Student: Which surface of the target, the ribonuclease VapC, does this antibody Fv cover?

The target sequence: MYMLDTNICIYIIKNKPASVRAKFEQMQIGDVAMSMITFGELEYGALRSQNAIRQLQIIDDLSRYIPVLAMQQEVAKTYAEIRADLTSKGTPIGNNDLWIAAHARTIGATLVSNNTKEFVRVDGLKLENWV

The starting design: VH: QVQLVQSGAEVKKPGSSVKVSCKASGYTVSDAEIHWVRQAPGQGLEWIGYIFPYYDITEYNQKFKDKATITADESTNTAYMELSSLRSEDTAVYYCARKILLKFYWGQGTLVTVSS VL: DIQMTQSPSTLSASVGDRVTITCSASSSVYYFHWYQQKPGKAPKLLIYTVDYLQSGVPARFSGSGSGTEFTLTISSLQPDDFATYYCHQYNDKSSTFGQGTKVEVK

The predicted pose of the binder on its target:
């Protein structure tokens, strides 16, 4: 299973770069998902847009092909572990990215992101970049 | 690459039925919506309905609810649309179209001619 | 059902002309696209979600609009653009096309 981060989802919607959408189109629905944190970021972006209703409808359509996964309590334990480790190393990452990484690691998913520079810091996280 | 290849042209008598096929390649038929649209000679486009097999959803235009039956068969990776009780007004090109991520990708069309 | 009315039904134009096609909906629409169709061919997507240009479509095509009023513009008509154009709205329950606008040689 692949977990797609927020920017990857946006690249798929916009078909830019085309390579990301091409890779996605080879997948079955059960092969890809997004964290509820990513869904929240997409919804927030839509609500800030000039055409919120239409952008929310675009995200609703997207979620039929990239299912939104809720987080189990176990994700919070993984979050705390990763945060403590990165803090002790002096290499923190953004808070939402930390939740997304914790979610992917907890369920054994491969995280797909263009922000590999930060996510590589997370031990035990399977990571790909489709860009 | 994703393609939809439709069955060949058909000539039918009034009162009969026809089953048009739409074979998917490059993706699994259950992983997207398959829409059916018709175009009578010299006329515009008219939506018939769709199937989304992964979610077990089938929706019809009210006009076609008692006329059309849309199905999918994962073993052959093919969607079908069957029209019953054919009349001359059903003469049209019938298209299938894959809808995914806001976009429609069309098959080549199937001409169904209904004449005595 | 939402009714979609295009204007004009037929448009005569010359190469280089700016062409504008309008589409009026009987009520607000959810998803909105523009298609080009040439005789004997399936419709070709030009613009999706009002103003997003499909990959491979020339930049002379643009879309605009909101609510119930939408516009397709061809900034400088080329020989390849003589075709019929359709607006299209849909949601999870229904889908409606406009009646079409034929763009033909003046």
């Amino acid at each position: 299973m692949y977990m797609l981060d927020t920017n990857i989802c946006i690249y798929i919607i916009k078909n830019k770069p085309a390579s990301v959408r091409a890779k996605f189109e080879q997948m079955q629905i059960g092969d890809v998902a997004m964290s509820m944190i990513t869904f929240g970021e997409l919804e927030y972006g839509a609500l800030r847009s000039q055409n919120a209703i239409r952008q929310l409808q675009i995200i609703d359509d997207l979620s039929r092909y990239i299912p939104v996964l809720a987080m189990q309590q176990e994700v919070a334990k993984t979050y705390a572990e990763i945060r403590a480790d990165l803090t002790s190393k002096g290499t923190p990452i953004g808070n939402n990215d930390l939740w997304i990484a914790a979610h992917a690691r907890t369920i054994g998913a491969t995280l797909v992101s263009n922000n590999t520079k930060e996510f590589v810091r997370v031990d035990g996280l399977k990571l790909e970049n489709w860009v | 690459q994703v393609q939809l290849v439709q069955s060949g042209a058909e000539v039918k008598k009034p009162g009969s039925s026809v089953k048009v096929s739409c074979k998917a390649s490059g993706y699994t038929v259950s992983d997207a919506e398959i829409h059916w649209v018709r175009q009578a000679p010299g006329q515009g486009l008219e939506w018939i309905g769709y199937i989304f097999p992964y979610y077990d959803i089938t929706e019809y235009n009210q006009k076609f609810k008692d006329k059309a039956t849309i199905t999918a068969d994962e073993s052959t990776n093919t969607a079908y649309m069957e029209l019953s009780s054919l009349r001359s007004e059903d003469t049209a090109v019938y298209y299938c179209a894959r809808k995914i991520l806001l976009k429609f990708y069309w098959g080549q069309g199937t001409l169904v001619t209904v004449s005595s | 059902d939402i009714q979609m009315t295009q204007s004009p039904s037929t448009l005569s134009a010359s190469v280089g002309d700016r062409v504008t096609i309008t589409c009026s909906a009987s009520s607000s629409v959810y998803y909105f696209h523009w298609y080009q169709q040439k005789p004997g061919k399936a419709p070709k997507l030009l613009i999706y979600t009002v103003d997003y240009l499909q990959s491979g479509v020339p930049a002379r095509f643009s879309g605009s609009g909101s609510g119930t009023e939408f516009t397709l513009t061809i900034s400088s008509l080329q020989p390849d653009d003589f075709a019929t154009y359709y607006c299209h709205q849909y949601n999870d329950k229904s889908s409606t096309f406009g009646q079409g606008t034929k763009v033909e040689v003046k």

Tutor: A mostly helical surface, where hydrophobic side chains lie among charged and polar ones. Every structure and outcome here is computed, with no measured affinity behind it. Numbering runs sequentially along each chain, not by an antibody scheme. Binder residues are marked heavy-chain or light-chain, and unmarked ones are the target's.

Student: Does heavy-chain Leu101Trp, in CDR-H3, compromise recognition of the target?

Tutor: No, predicted recognition is about the same. Leucine rests against Ile12, Arg21, Phe24, Leu62 and Tyr65. Tryptophan trades Arg21 and Phe24 for Ile13, Ile58 and Asp61 and hydrogen-bonds to the Ile58 backbone, while heavy-chain Leu102 lets go of Asp61. Gains and losses may cancel. The start remains our reference, the best design so far, on which each step builds.

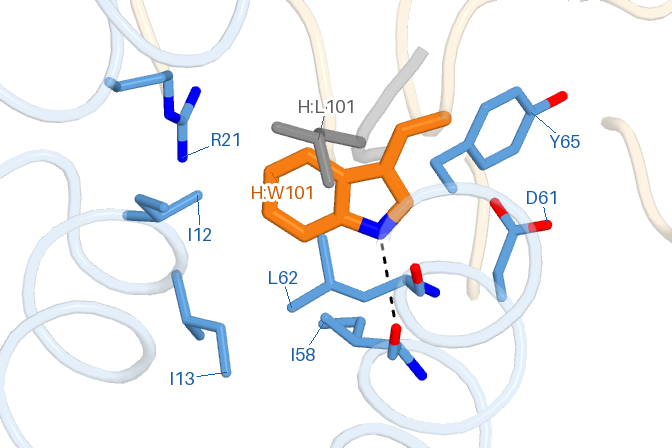
Heavy-chain Leu101Trp, with the old side chain gray, the new one orange, and target residues including Ile12, Ile58 and Tyr65 blue. In every panel, a dashed line is a polar contact in that particular model; some don't hold up in repeat predictions, and the text doesn't count them.

Student: Would light-chain Tyr48Phe, in the framework, loosen the binder's hold?

Tutor: Unlikely; the modelled hold stays much the same. Tyrosine only grazes Ile13 and Lys14, and phenylalanine still grazes Ile13, so the hydroxyl seems to add little in this design.

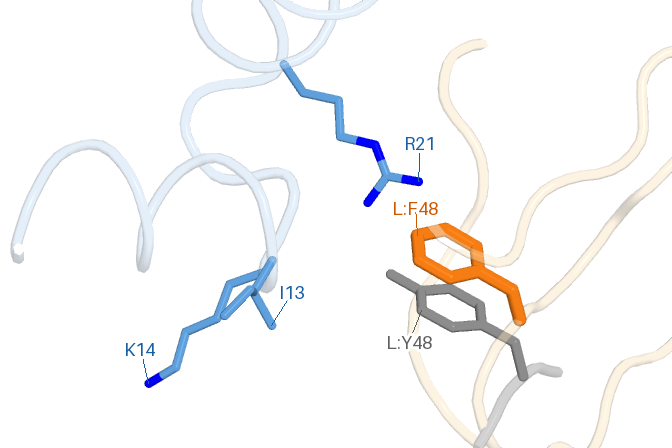
Light-chain Tyr48Phe with target Ile13, Lys14 and Arg21.

Student: Does light-chain Tyr30Phe, in CDR-L1, bind less or more avidly than the reference?

Tutor: About equally, by prediction. The ring stays against Gln57 and also reaches Ile53, while elsewhere hydrogen bonding is gained at Asn15 and lost at Tyr65. Either aromatic side chain appears to serve.

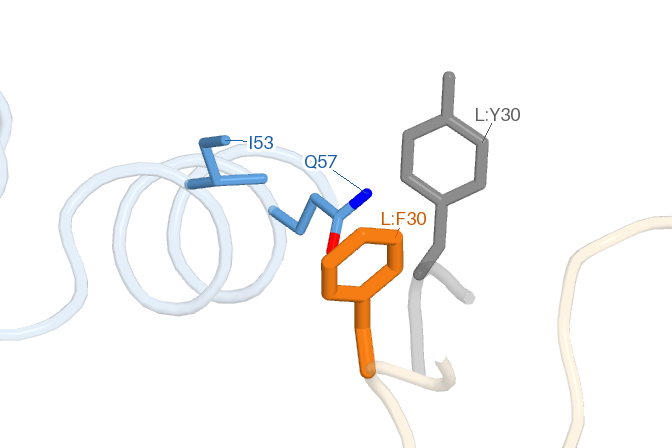
Light-chain Tyr30Phe with target Ile53 and Gln57.

Student: Is heavy-chain Tyr54Ile, in CDR-H2, bad news for binding?

Tutor: No, the prediction is neutral. Both side chains lean on Ile29, suggesting that this hydrophobic contact needs no ring.

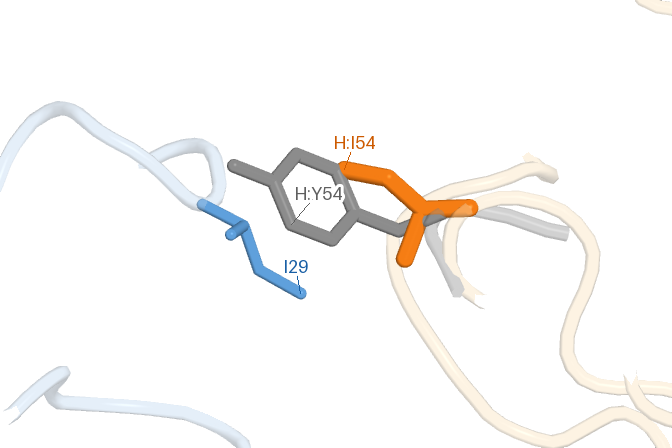
Heavy-chain Tyr54Ile beside target Ile29.

Student: Gain, loss or no change from heavy-chain Tyr54Val?

Tutor: Essentially no computed change. The smaller valine still reaches Ile29, although heavy-chain Phe52 loses touch with that residue. The position seems tolerant, and the reference keeps its tyrosine.

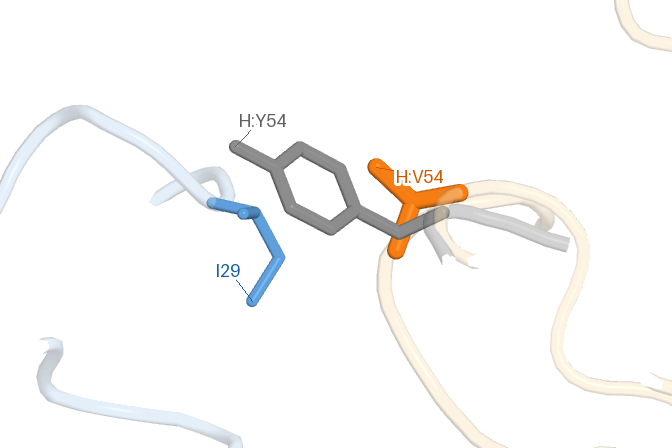
Heavy-chain Tyr54Val beside target Ile29.

Student: Does heavy-chain Lys103Ile, in CDR-H3, compromise recognition?

Tutor: No, predicted recognition improves greatly, and this becomes the reference. Lysine lies against Arg21, putting positive charges close together. Isoleucine keeps the packing without the charge, which probably relieves repulsion. Meanwhile light-chain Tyr30 gains a hydrogen bond to Asp60, and light-chain Tyr52 settles against Lys14.

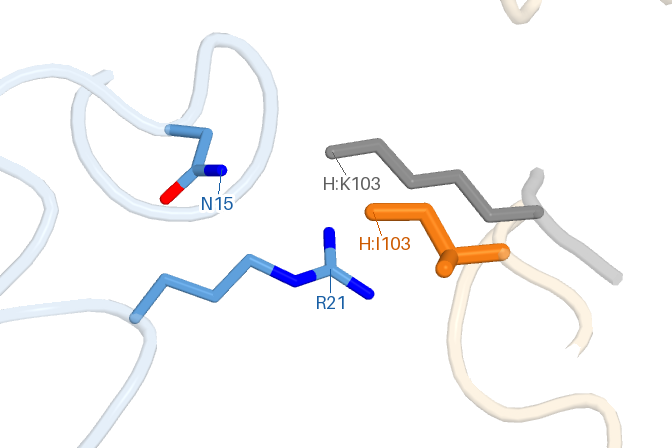
Heavy-chain Lys103Ile with target Asn15 and Arg21.

Student: Would light-chain Tyr31Leu, in CDR-L1, weaken the hold?

Tutor: Unlikely; it is expected to stay similar, so the reference stands. Tyrosine hydrogen-bonds to the Gln57 backbone and lies against Gln57 and Asp61. Leucine gives up that bond but covers Gln57 and Ile58, and this nonpolar contact may compensate.

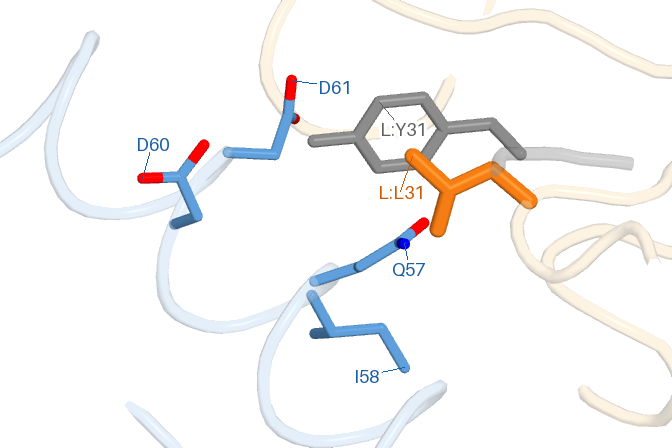
Light-chain Tyr31Leu with target Gln57, Ile58, Asp60 and Asp61.

Student: Does the light-chain Tyr48Gly variant bind less or more avidly?

Tutor: Less avidly, in the prediction. In the current reference, this tyrosine hydrogen-bonds to the Ile13 backbone. Glycine makes no lasting contact, and heavy-chain Leu102 loses its grip on Asp61. The ring may help support the CDR-H3 loop.

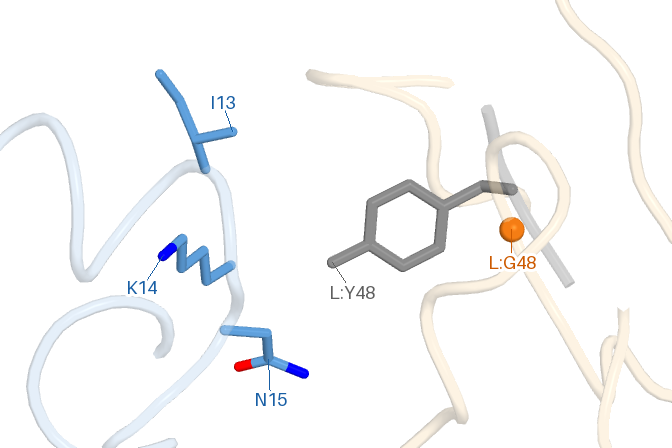
Light-chain Tyr48Gly with target Ile13, Lys14 and Asn15.

Student: And is light-chain Tyr48Thr bad news?

Tutor: Yes, predicted binding suffers badly. Threonine also loses the Ile13 bond, and the backbones of heavy-chain Ile100 and Leu101 stop bonding to Arg21. Since phenylalanine is tolerated in the starting design, the ring probably matters more than the hydroxyl. The contacts don't establish why threonine fares worse than glycine.

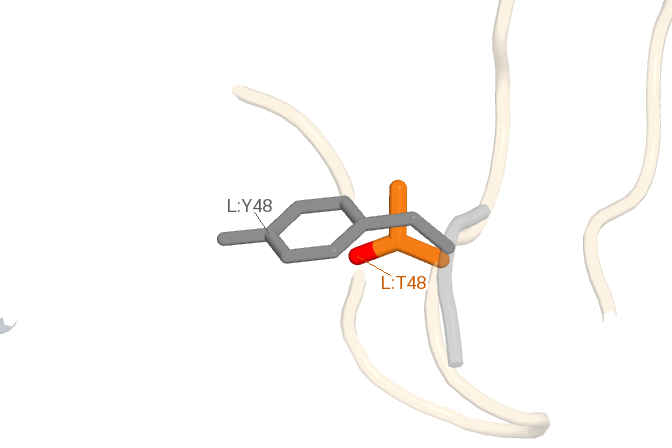
Light-chain Tyr48Thr, with the old binder laid onto the new pose and no target residue close enough to draw.

Student: Gain, loss or no change from light-chain Tyr52Arg, in CDR-L2?

Tutor: A predicted loss. Tyrosine sits against Ile13 and Lys14, whereas arginine only brushes Lys14, Gln55 and Ile58. A flexible, positive side chain is plausibly a poor substitute for a ring next to a target lysine.

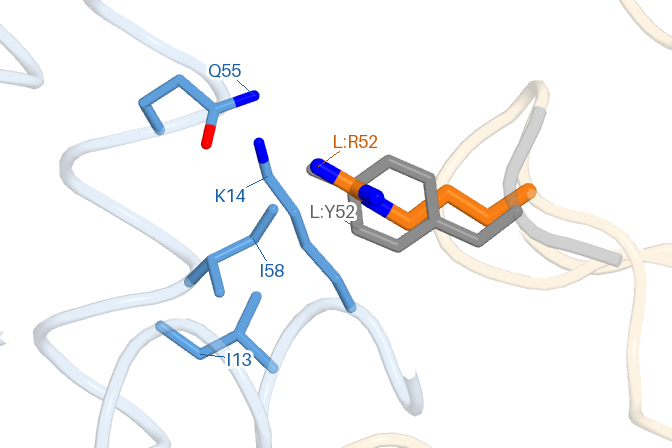
Light-chain Tyr52Arg with target Ile13, Lys14, Gln55 and Ile58.

Student: Does heavy-chain Phe52Lys, in CDR-H2, compromise recognition?

Tutor: Yes, modelled recognition is compromised. Phenylalanine nestles among Ile29, Arg64 and Tyr65. Lysine loses that packing and brings a positive charge near Arg64, and heavy-chain Tyr55 no longer lies against that arginine. Both lost packing and repulsion may contribute.

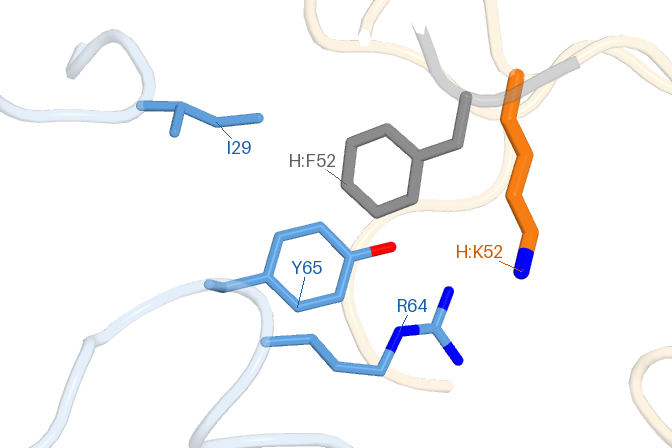
Heavy-chain Phe52Lys with target Ile29, Arg64 and Tyr65.

Student: Would heavy-chain Ile103Asp loosen the hold?

Tutor: Yes, the predicted hold is far weaker. Aspartate replaces packing against Arg21 with a salt bridge, but also sits near the negative Glu25, and the CDR-H3 backbone loses hydrogen bonds to Arg21 and Asp61. With both charges nearby on the target, lysine and aspartate each meet a like charge, which may be why neutral isoleucine does best.

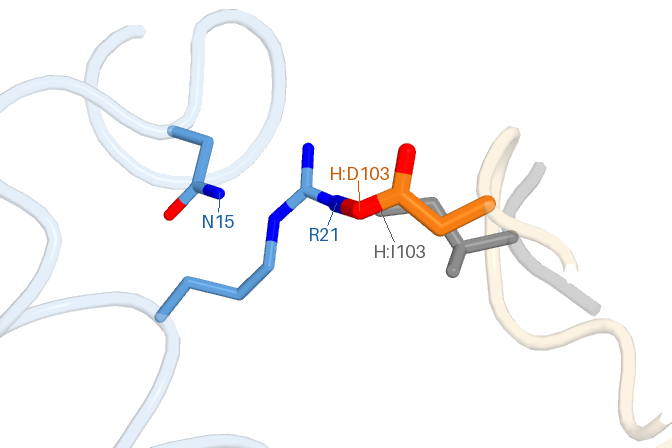
Heavy-chain Ile103Asp with target Asn15 and Arg21.

Student: Does heavy-chain Asp31Ser, in CDR-H1, bind less or more avidly than the reference?

Tutor: More avidly, by prediction, so it joins heavy-chain Lys103Ile in the reference. Serine keeps aspartate's contacts with Gln28 and Ile29 and adds a hydrogen bond to the Ile29 backbone, while heavy-chain Thr28 gains packing against Gln28. A small, uncharged side chain that can donate a hydrogen bond seems to fit better here.

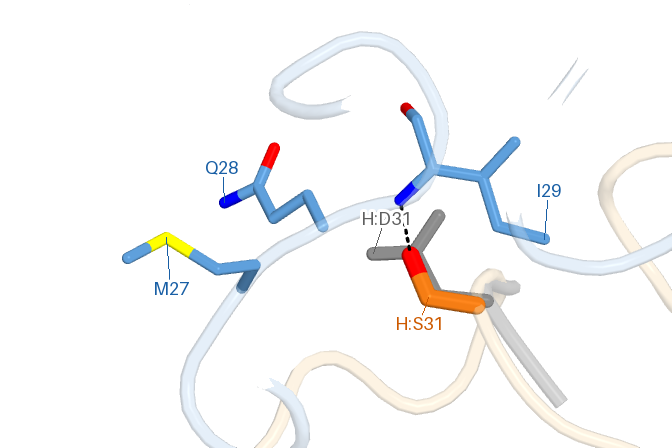
Heavy-chain Asp31Ser with target Met27, Gln28 and Ile29.

Student: Is light-chain Tyr31Ser bad news for binding?

Tutor: Yes, computed binding falls sharply. Serine only skims Gln57, losing tyrosine's bond to that backbone and its packing against Gln57 and Asp61. Leucine is tolerated without the bond, so missing bulk is the likelier cause.

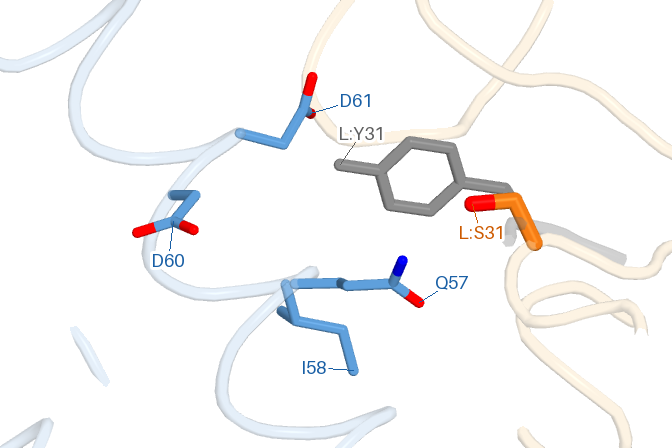
Light-chain Tyr31Ser with target Gln57, Ile58, Asp60 and Asp61.

Student: Gain, loss or no change from light-chain Thr49Glu, in CDR-L2?

Tutor: No real change is predicted, so threonine stays. Both residues touch Ile58, and glutamate swaps a backbone hydrogen bond to Arg54 for packing and a salt bridge with it. The cost of drawing a charge out of water may offset the new pairing.

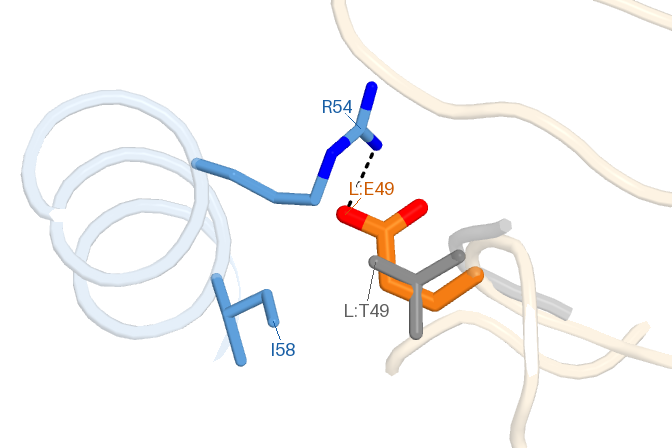
Light-chain Thr49Glu with target Arg54 and Ile58.

Student: Does light-chain Asp92Trp, in CDR-L3, compromise recognition?

Tutor: Yes, severely, according to the prediction. Aspartate scarcely reaches Arg64, while tryptophan presses against it, and light-chain Val50 loses contact with Arg54. Those changes don't readily explain so large a drop. Perhaps a negative charge near Arg64 helps, or the large ring is hard to accommodate.

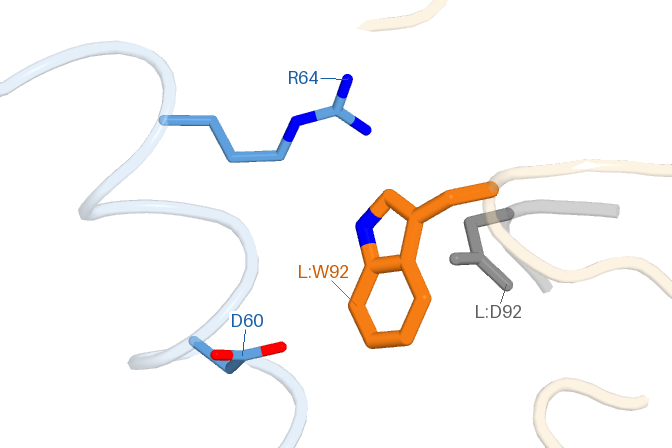
Light-chain Asp92Trp with target Asp60 and Arg64.

Student: Would heavy-chain Leu101Val weaken the hold?

Tutor: Unlikely; the hold is predicted to tighten, and the edit is kept. Valine retains leucine's contacts with Ile12, Phe24 and Leu62 and its backbone bond to Arg21, but touches Tyr65 instead of Asp61. Heavy-chain Glu33 also no longer sits near the like-charged Asp61. The compact side chain may seat the loop better, though tryptophan's neutral result argues against a simple size rule.

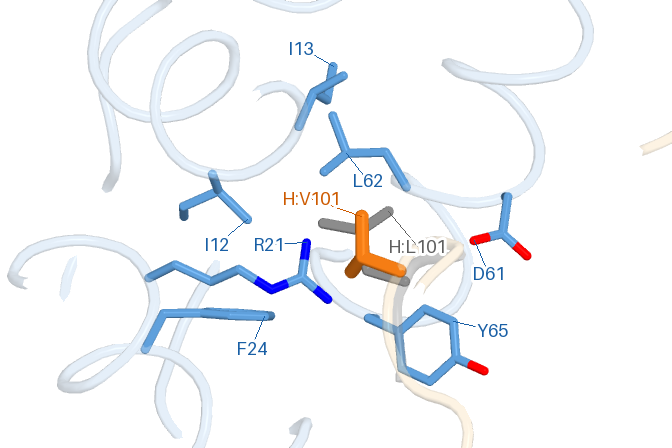
Heavy-chain Leu101Val with target residues including Ile12, Phe24, Leu62 and Tyr65.

Student: Which design comes out best overall?

Tutor: The one combining heavy-chain Asp31Ser, Leu101Val and Lys103Ile. It is predicted to bind far better than the start, and its interface is modelled with confidence.

Its sequence: VH: QVQLVQSGAEVKKPGSSVKVSCKASGYTVSSAEIHWVRQAPGQGLEWIGYIFPYYDITEYNQKFKDKATITADESTNTAYMELSSLRSEDTAVYYCARKIVLIFYWGQGTLVTVSS VL: DIQMTQSPSTLSASVGDRVTITCSASSSVYYFHWYQQKPGKAPKLLIYTVDYLQSGVPARFSGSGSGTEFTLTISSLQPDDFATYYCHQYNDKSSTFGQGTKVEVK

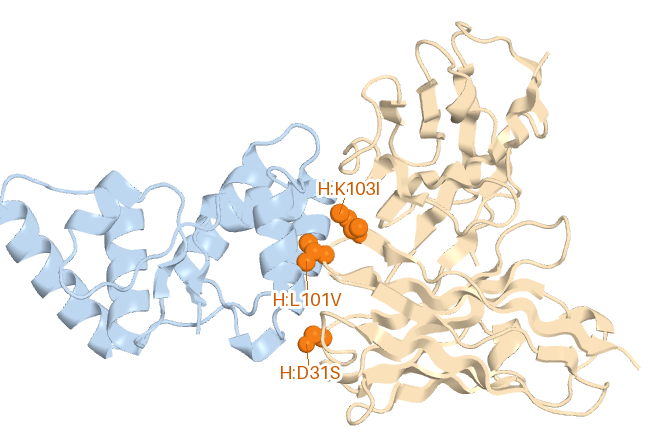
The whole final complex, with the target pale blue, the binder pale orange and the side chains that differ from the start as orange spheres.

Student: So what does this target want from a binder?

Tutor: The predictions favor a hydrophobic stretch of CDR-H3 whose backbone bonds to Arg21 and Asp61. Heavy-chain Val101 suits the patch of Ile12, Phe24, Leu62 and Tyr65, and uncharged heavy-chain Ile103 suits the spot beside Arg21. Salt bridges from heavy-chain Lys99 to Asp61 and heavy-chain Glu33 to Arg64 flank this core, though no step tests them directly.

Around it, they favor a small hydrogen-bonding residue at heavy-chain 31, aromatic rings at heavy-chain 52 and light-chain 48 and 52, and a bulky side chain at light-chain 31. Heavy-chain 54 and light-chain 30 and 49 tolerate the edits tried.

They disfavor either charge at heavy-chain 103, positive residues at position 52 of either chain, small residues at light-chain 31 or 48, and tryptophan in place of light-chain Asp92. An added salt bridge or a larger contact is not enough on its own to improve predicted binding.